# Fitting an antibody to methionine–tRNA ligase

Prolines and methionines offer little side-chain hydrogen bonding, while glutamates and lysines are costly to bury without a partner. This site, on a methionine–tRNA ligase from the Microgenomates group, presents both kinds of chemistry: a largely nonpolar stretch lies beside a charged loop. Our binder is an antibody Fv, with each chain numbered sequentially. All structures and outcomes here come from computation, and none is measured.

Target: MKKDPITFDQFTALDIRVGYIVDCQRVEGSEKLLLSTVDLGADYGTVTILSGIGPWFGPADLKGKKTAFLANLAPRPMMGHISQGMMLLVDAEDDTGKPLIMDLPSDSIPGQILR

Starting antibody: VH: QVQLQESGAELVRPGASVKLSCKASGYTFTSGGMNWVKQRPGQGLEWIGNIFPVIDYANYNQKFKDKATLTVDKSSNTAYIQLSSPTSEDSAVYYCTRLYDKIVYWGQGTTLTVSA VL: DIQLTQSPALMSASPGEKVTMTCSASSSLEVVYWYQQKPRSSPKPWIYLTSNLASGVPARFSGSGSGTSYSLTISSMEAEDAATYYCQQIFSEPETFGGGTKLELK

Computed backbone of the complex, before any changes:
């Protein structure tokens, strides 16, 4: 289903950038949540981000990856942790529900803007 | 050992702002959030909100967003709740709580009485 | 907001009876927490992460459930178990508590 059109200004309000996952751990008591420590570049620094991908991925699958993040999402507490952004994922097409993690070019650096 | 030490009982007049405190020890204060919970006499438990000292960020139950202000002092490992314009509806026990290592720890509670 | 509905609100049990109380959520959760509260005391951690007993909680207590349906069970009622029990979810904000189940000794 197509979403309604947005303006260019609405898109540019999103701070989508390269992030490097410095560390990752499971949230104790949760099968869904992984807690990533993410370098979002000099202005955001290192933040924590919760992702509901634990059923399909472990910490070792995430640590060391560079992928795209929405950096200016309002902080969201969950299960005693605080999420300071959102990992952008490719949604599942099948009944497994497994999302795909985007790879970025090897020469991308944390904090570079996606536009 | 995680300990949450709350301030002593308070008796205030309607409209006189009041600030309750919760001093934390036994863990890294900035490693998670501090919650506040209200319990009126003979009533259940209501979550007021929480505050995350690492980024000084507070979240509120909509019911309390115009009543409560949550703050922290990282240098003293203390969380605060300030209640604006108290009424008799604000008379309750106020608890601070903290999720640490799978367990939710509770302070002993502070009784607030708002007198006519 | 995720509402937690505890049933029954009030129940009685004789010593030795099996007691089961429920906590139903308006949306799916991963875990719940349970607390025991006696008069003039703060709530005490009782069951954490749905099924784990807090320190000092007798083995006659158990917790179970998933999704929208959770329960606390006492295999054999004892007098000291008379209290009010609350469930809590911390999955989504606002965090919420159930209304409580008051358990009395018959």
């Amino acid at each position: 289903m197509k979403k309604d059109p947005i303006t260019f200004d609405q898109f540019t309000a999103l701070d989508i950038r390269v992030g490097y996952i410095v560390d990752c751990q499971r949230v104790e008591g949760s099968e869904k949540l992984l807690l990533s420590t993410v370098d979002l570049g000099a202005d955001y620094g290192t933040v924590t981000i919760l992702s509901g991908i634990g059923p399909w991925f472990g910490p070792a699958d995430l640590k060391g990856k560079k992928t795209a993040f929405l950096a200016n999402l309002a902080p969201r507490p969950m299960m005693g942790h605080i999420s300071q952004g959102m990992m952008l994922l490719v949604d599942a097409e099948d009944d497994t529900g497994k999302p795909l993690i985007m790879d970025l070019p090897s020469d991308s650096i944390p904090g570079q803007i996606l536009r | 050992q995680v300990q949450l030490q709350e301030s002593g009982a308070e008796l205030v007049r309607p409209g006189a702002s009041v600030k309750l405190s919760c001093k934390a020890s036994g863990y890294t204060f900035t490693s998670g959030g501090m919650n506040w919970v209200k319990q009126r006499p003979g009533q259940g438990l209501e979550w007021i909100g929480n505050i995350f000292p690492v980024i000084d960020y507070a979240n509120y139950n909509q019911k309390f967003k115009d009543k409560a202000t949550l703050t922290v002092d990282k240098s003293s490992n203390t969380a605060y709740i300030q209640l604006s314009s108290p009424t008799s509806e604000d008379s309750a026990v106020y608890y601070c709580t903290r999720l640490y290592d799978k367990i939710v720890y509770w302070g002993q509670g502070t009784t607030l009485t708002v007198s006519a | 907001d995720i509402q937690l509905t505890q049933s029954p609100a009030l129940m009685s049990a004789s010593p030795g009876e099996k007691v089961t109380m429920t906590c139903s959520a308006s949306s799916s959760l991963e875990v719940v927490y349970w607390y025991q509260q006696k008069p003039r005391s703060s709530p005490k951690p009782w069951i954490y992460l749905t099924s784990n007993l807090a320190s000092g909680v007798p083995a006659r207590f158990s917790g179970s459930g998933s999704g929208t349906s959770y329960s606390l069970t006492i295999s054999s009622m004892e007098a000291e178990d008379a209290a009010t029990y609350y469930c809590q979810q911390i999955f989504s904000e606002p965090e919420t508590f159930g209304g409580g189940t008051k358990l009395e000794l018959k």

Antibody residues are marked heavy or light. Each variant is built on, and compared with, the best design so far: the incumbent.

## Heavy K102Y

Problem: Is heavy K102Y a help, a hindrance or neither?

Solution: A large predicted hindrance. The lysine, in CDR-H3, forms a salt bridge with target E28. Tyrosine cannot supply that charge, and the variant finds no reliable binding pose.

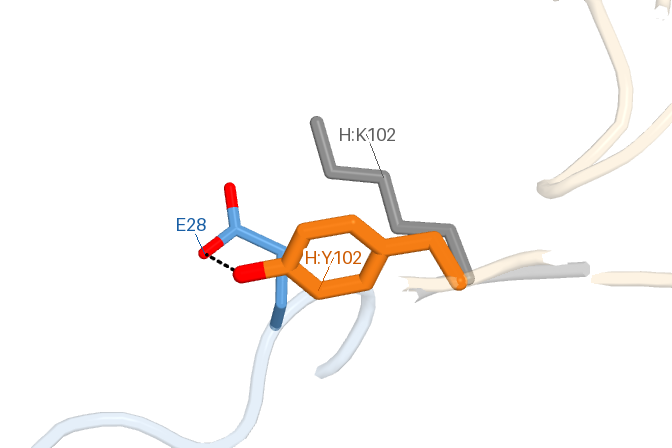
Heavy K102Y beside target E28, with the old side chain gray, the new one orange and target residues blue. Dashes in these pictures mark polar contacts in a single prediction; the text counts only contacts that most of the models share.

## Heavy F52W

Problem: What does heavy F52W do to the interaction?

Solution: It tightens the modelled interaction and becomes the incumbent. Both rings lie against target P77, G80, H81 and I82. The larger indole plausibly covers this patch more fully, although neighboring heavy Y57 loses touch with target I82.

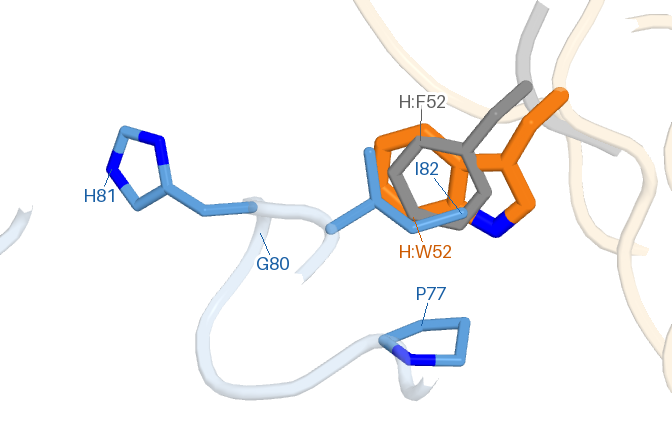
Heavy F52W with target P77, G80, H81 and I82.

## Heavy I55M + light E30S

Problem: Would heavy I55M + light E30S bind more weakly or more strongly?

Solution: Far more weakly, by prediction, with no dependable pose. Heavy I55 rests on target P75 and I82, while light E30 hydrogen-bonds to the target's charged loop. This variant alone cannot apportion the blame.

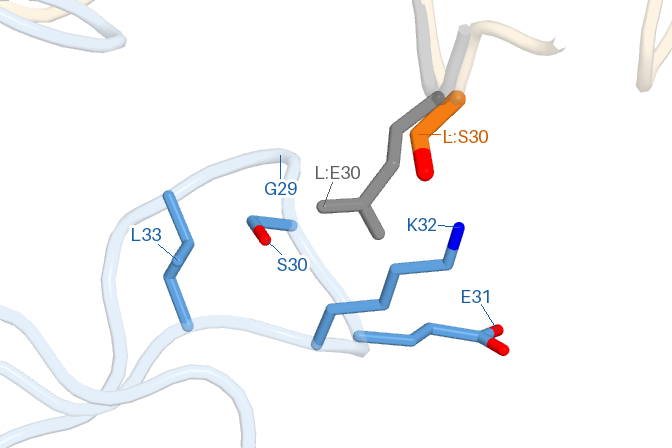
Light E30S, overlaid on the earlier design's pose, with target G29 through L33.

## Light L49P

Problem: Would light L49P tighten or loosen the grip?

Solution: Loosen it sharply in the model, leaving the pose uncertain. The leucine, in CDR-L2, leans on target G29. Proline has less reach and constrains the backbone, either of which could matter.

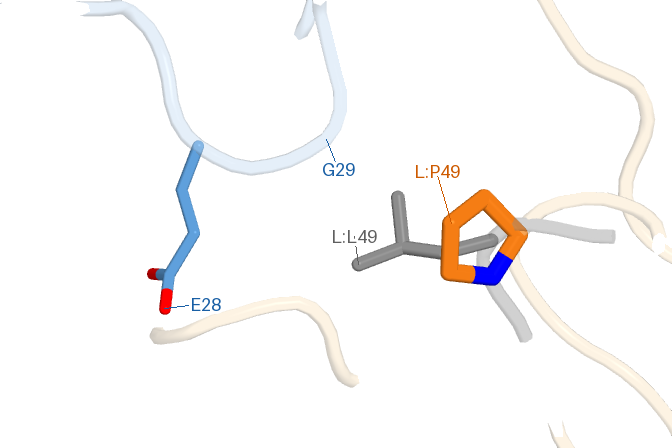
Light L49P near target E28 and G29.

## Heavy K102Y with heavy W52 present

Problem: What is the verdict on heavy K102Y in this background?

Solution: A predicted hindrance. This time there is a pose: tyrosine touches target E28, but the salt bridge is gone. Heavy D101 no longer sits near that like charge, yet any relief apparently fails to compensate.

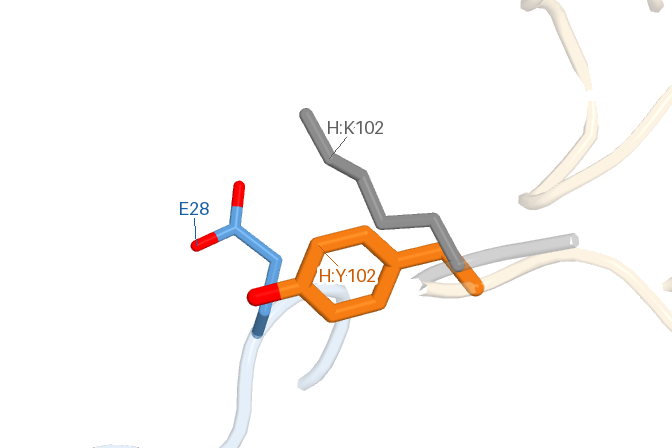
Heavy K102Y next to target E28.

## Heavy I55D

Problem: How does heavy I55D affect the interaction?

Solution: It greatly loosens the predicted interaction, and no convincing pose emerges. Isoleucine suits the hydrocarbon surfaces of target P75 and I82, where aspartate would probably shed water without finding a partner.

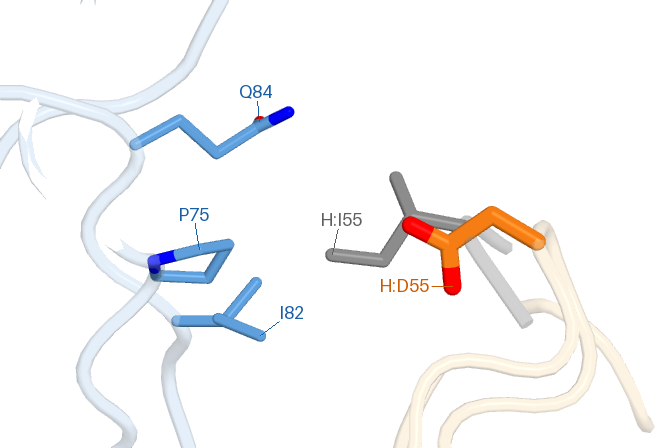
Heavy I55D, overlaid on the earlier design's pose, with target P75, I82 and Q84.

## Light L49W + F91L

Problem: Is light L49W + F91L weaker or stronger than the incumbent?

Solution: Much weaker, the model suggests, with no trustworthy pose. One replacement adds bulk by target G29, and the other removes an aromatic ring from target M79. Crowding, lost packing or both could be responsible.

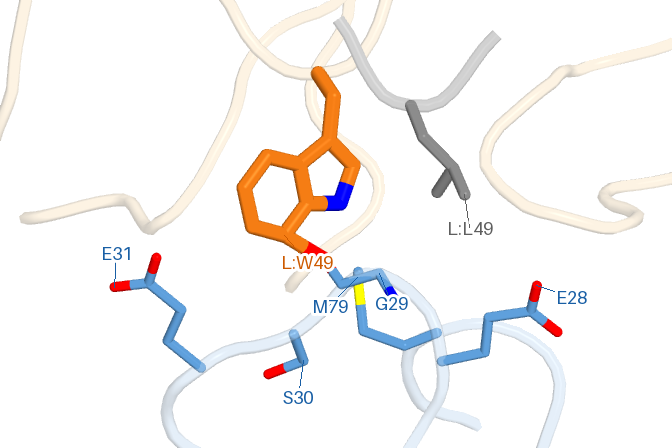
Light L49W with target E28 through E31 and M79.

## Light I90V

Problem: Does light I90V tighten or loosen the hold?

Solution: Neither, by prediction, so the incumbent stays. Like isoleucine, valine nestles against target M79 and keeps a backbone-to-backbone hydrogen bond with it. The extra carbon seems dispensable.

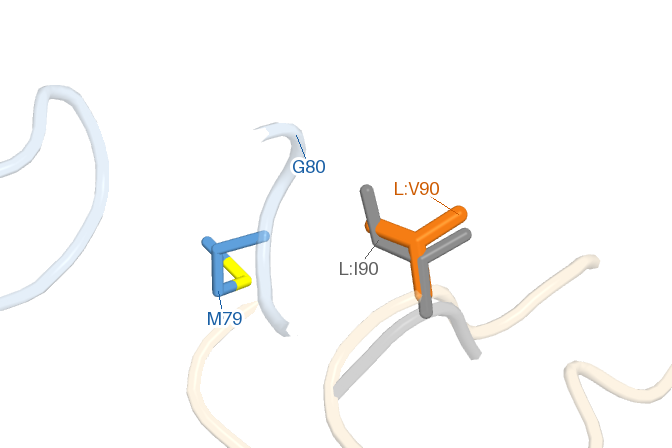
Light I90V beside target M79 and G80.

## Heavy Y57W + light E93A

Problem: Does heavy Y57W + light E93A help, hinder or do neither?

Solution: It helps in the model, and both replacements carry forward. Where tyrosine touches only target P75, tryptophan spans P75, P77 and I82. Alanine merely grazes target P77, which the glutamate pressed against. Broader aromatic coverage and less charge beside a proline are both plausible benefits, but they are not tested separately.

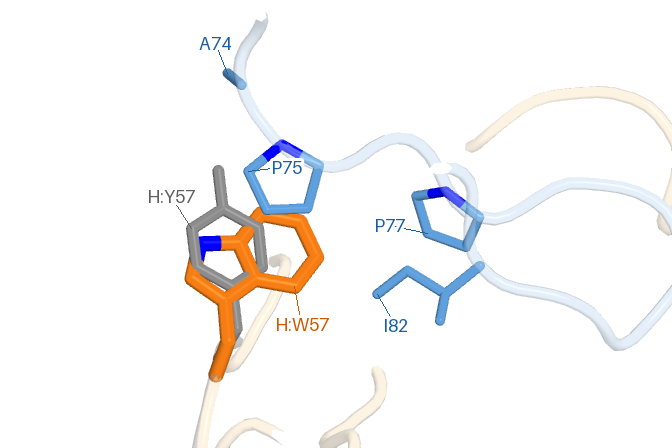
Heavy Y57W with target A74, P75, P77 and I82.

## Heavy V104I

Problem: What does heavy V104I do to binding?

Solution: Nothing notable is predicted, and valine stays. Neither side chain at this CDR-H3 position makes lasting contact with the target.

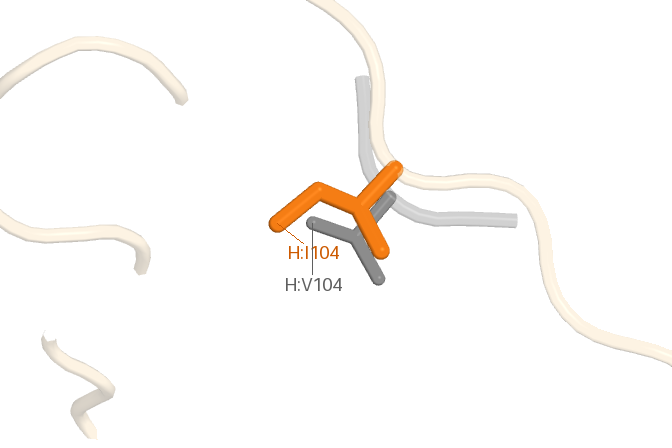
Heavy V104I, with no target residue near enough to draw.

## Light E30S

Problem: Would light E30S alone bind more weakly or more strongly?

Solution: Far more weakly, the prediction says, without a settled pose. The CDR-L1 glutamate hydrogen-bonds to target S30 and the backbone of E31 and K32. Serine probably lacks the reach and charge to hold that loop. This loss could account for the earlier paired result, though it does not clear heavy I55M.

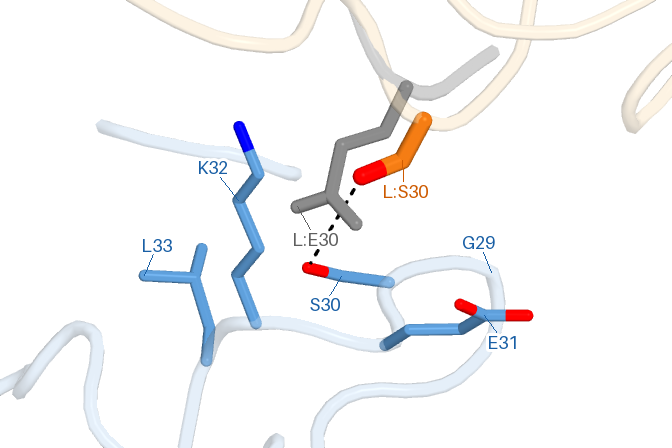
Light E30S with target G29 through L33.

## Light P94Q

Problem: Would light P94Q firm up or relax the grip?

Solution: Firm it up, by prediction, making a new incumbent. Neither residue steadily touches the target, so contacts do not explain the gain. Removing proline might let CDR-L3 settle differently.

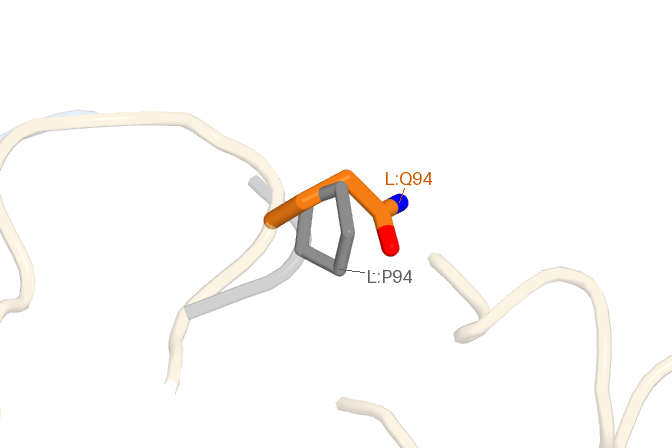
Light P94Q, with no target residue within drawing range.

## Heavy N50F + W57F

Problem: Is heavy N50F + W57F a help, a hindrance or neither?

Solution: A major computed hindrance. Heavy F50 meets target P77, which asparagine only brushed, and light A93 gains contact there too. But heavy F57 keeps only target P75 and I82, and heavy W52 also loses P77. The new contacts seem a poor trade for the tryptophans' coverage, though neither replacement is isolated.

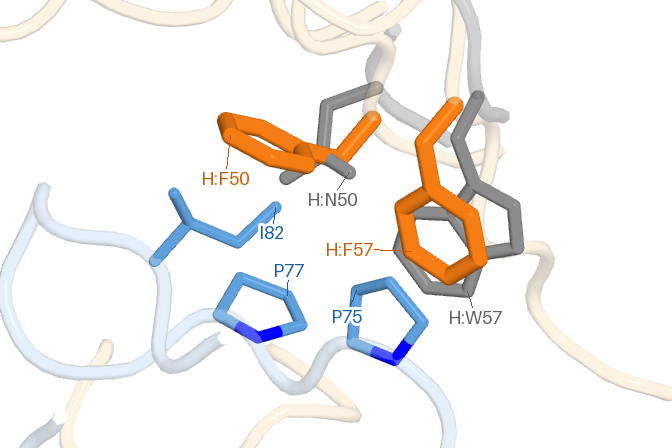
Heavy N50F + W57F with target P75, P77 and I82.

## Heavy V54I + I55G

Problem: How does heavy V54I + I55G change the interaction?

Solution: It loosens the modelled interaction considerably. Heavy position 54 loses its faint touch on target I82, and glycine gives up both P75 and I82, although light A93 gains P77. The missing side chain at heavy 55 is the likelier cause, consistent with heavy I55D, but the pairing leaves doubt.

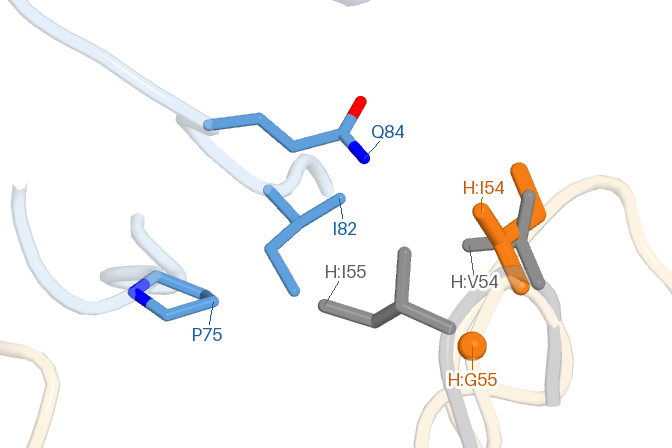
Heavy V54I + I55G near target P75, I82 and Q84.

## Heavy D101K

Problem: Would heavy D101K bind more weakly or more strongly?

Solution: About equally, by prediction, so aspartate stays. It has no steady target contact in this incumbent, and lysine only skims target E28. Light A93 picks up target P77. Opposite charges apparently achieve little without close pairing.

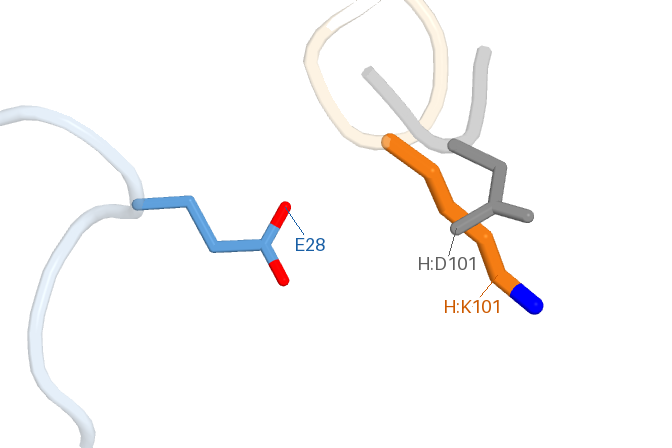
Heavy D101K near target E28.

## Light I90N

Problem: Does light I90N tighten or loosen the grip?

Solution: It tightens the predicted grip and is kept. Asparagine retains the packing and backbone hydrogen bond with target M79, while light V31 loses its contact with that methionine. These contacts do not explain the improvement. Since isoleucine, valine and asparagine all keep the bond, backbone placement may matter more here than a greasy side chain.

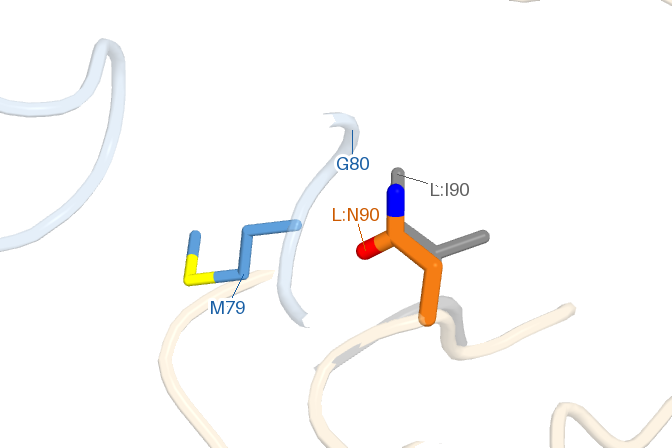
Light I90N beside target M79 and G80.

## What this target wants

The best design carries heavy F52W + Y57W and light I90N + E93A + P94Q. It is predicted to bind far better than the start, with a confidently modelled interface.

Final antibody: VH: QVQLQESGAELVRPGASVKLSCKASGYTFTSGGMNWVKQRPGQGLEWIGNIWPVIDWANYNQKFKDKATLTVDKSSNTAYIQLSSPTSEDSAVYYCTRLYDKIVYWGQGTTLTVSA VL: DIQLTQSPALMSASPGEKVTMTCSASSSLEVVYWYQQKPRSSPKPWIYLTSNLASGVPARFSGSGSGTSYSLTISSMEAEDAATYYCQQNFSAQETFGGGTKLELK

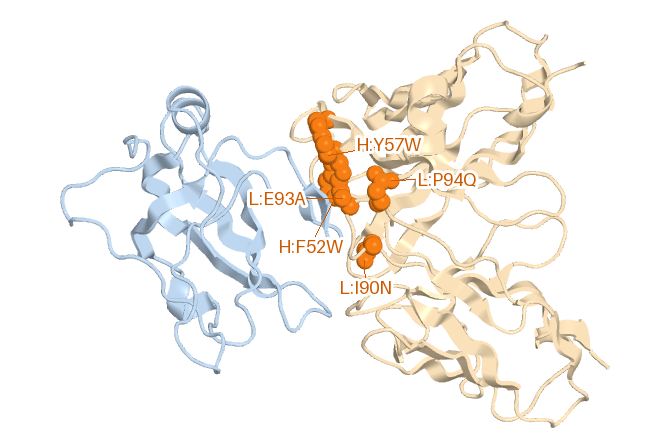
The final complex, with the target pale blue, the antibody pale orange and side chains that differ from the start as orange spheres.

Over the target's P75–I82 stretch, the predictions favor broad nonpolar coverage from CDR-H2: tryptophan at heavy 52, tryptophan at heavy 57 (gained together with light A93), and isoleucine at heavy 55. In CDR-L3, they favor asparagine at light 90, whose backbone bonds to target M79, with light F91 against target M78 and M79. Glutamine at light 94 helps for unclear reasons.

At the charged loop, they favor glutamate at light 30 for its hydrogen bonds. They also prefer lysine to tyrosine at heavy 102, although the final model shows it touching target E28 without the earlier salt bridge.

The predictions argue against shortening light E30, putting aspartate at heavy 55 or placing proline at light 49. Light L49W + F91L, heavy N50F + W57F and heavy V54I + I55G are best avoided as pairs, with their individual effects unresolved.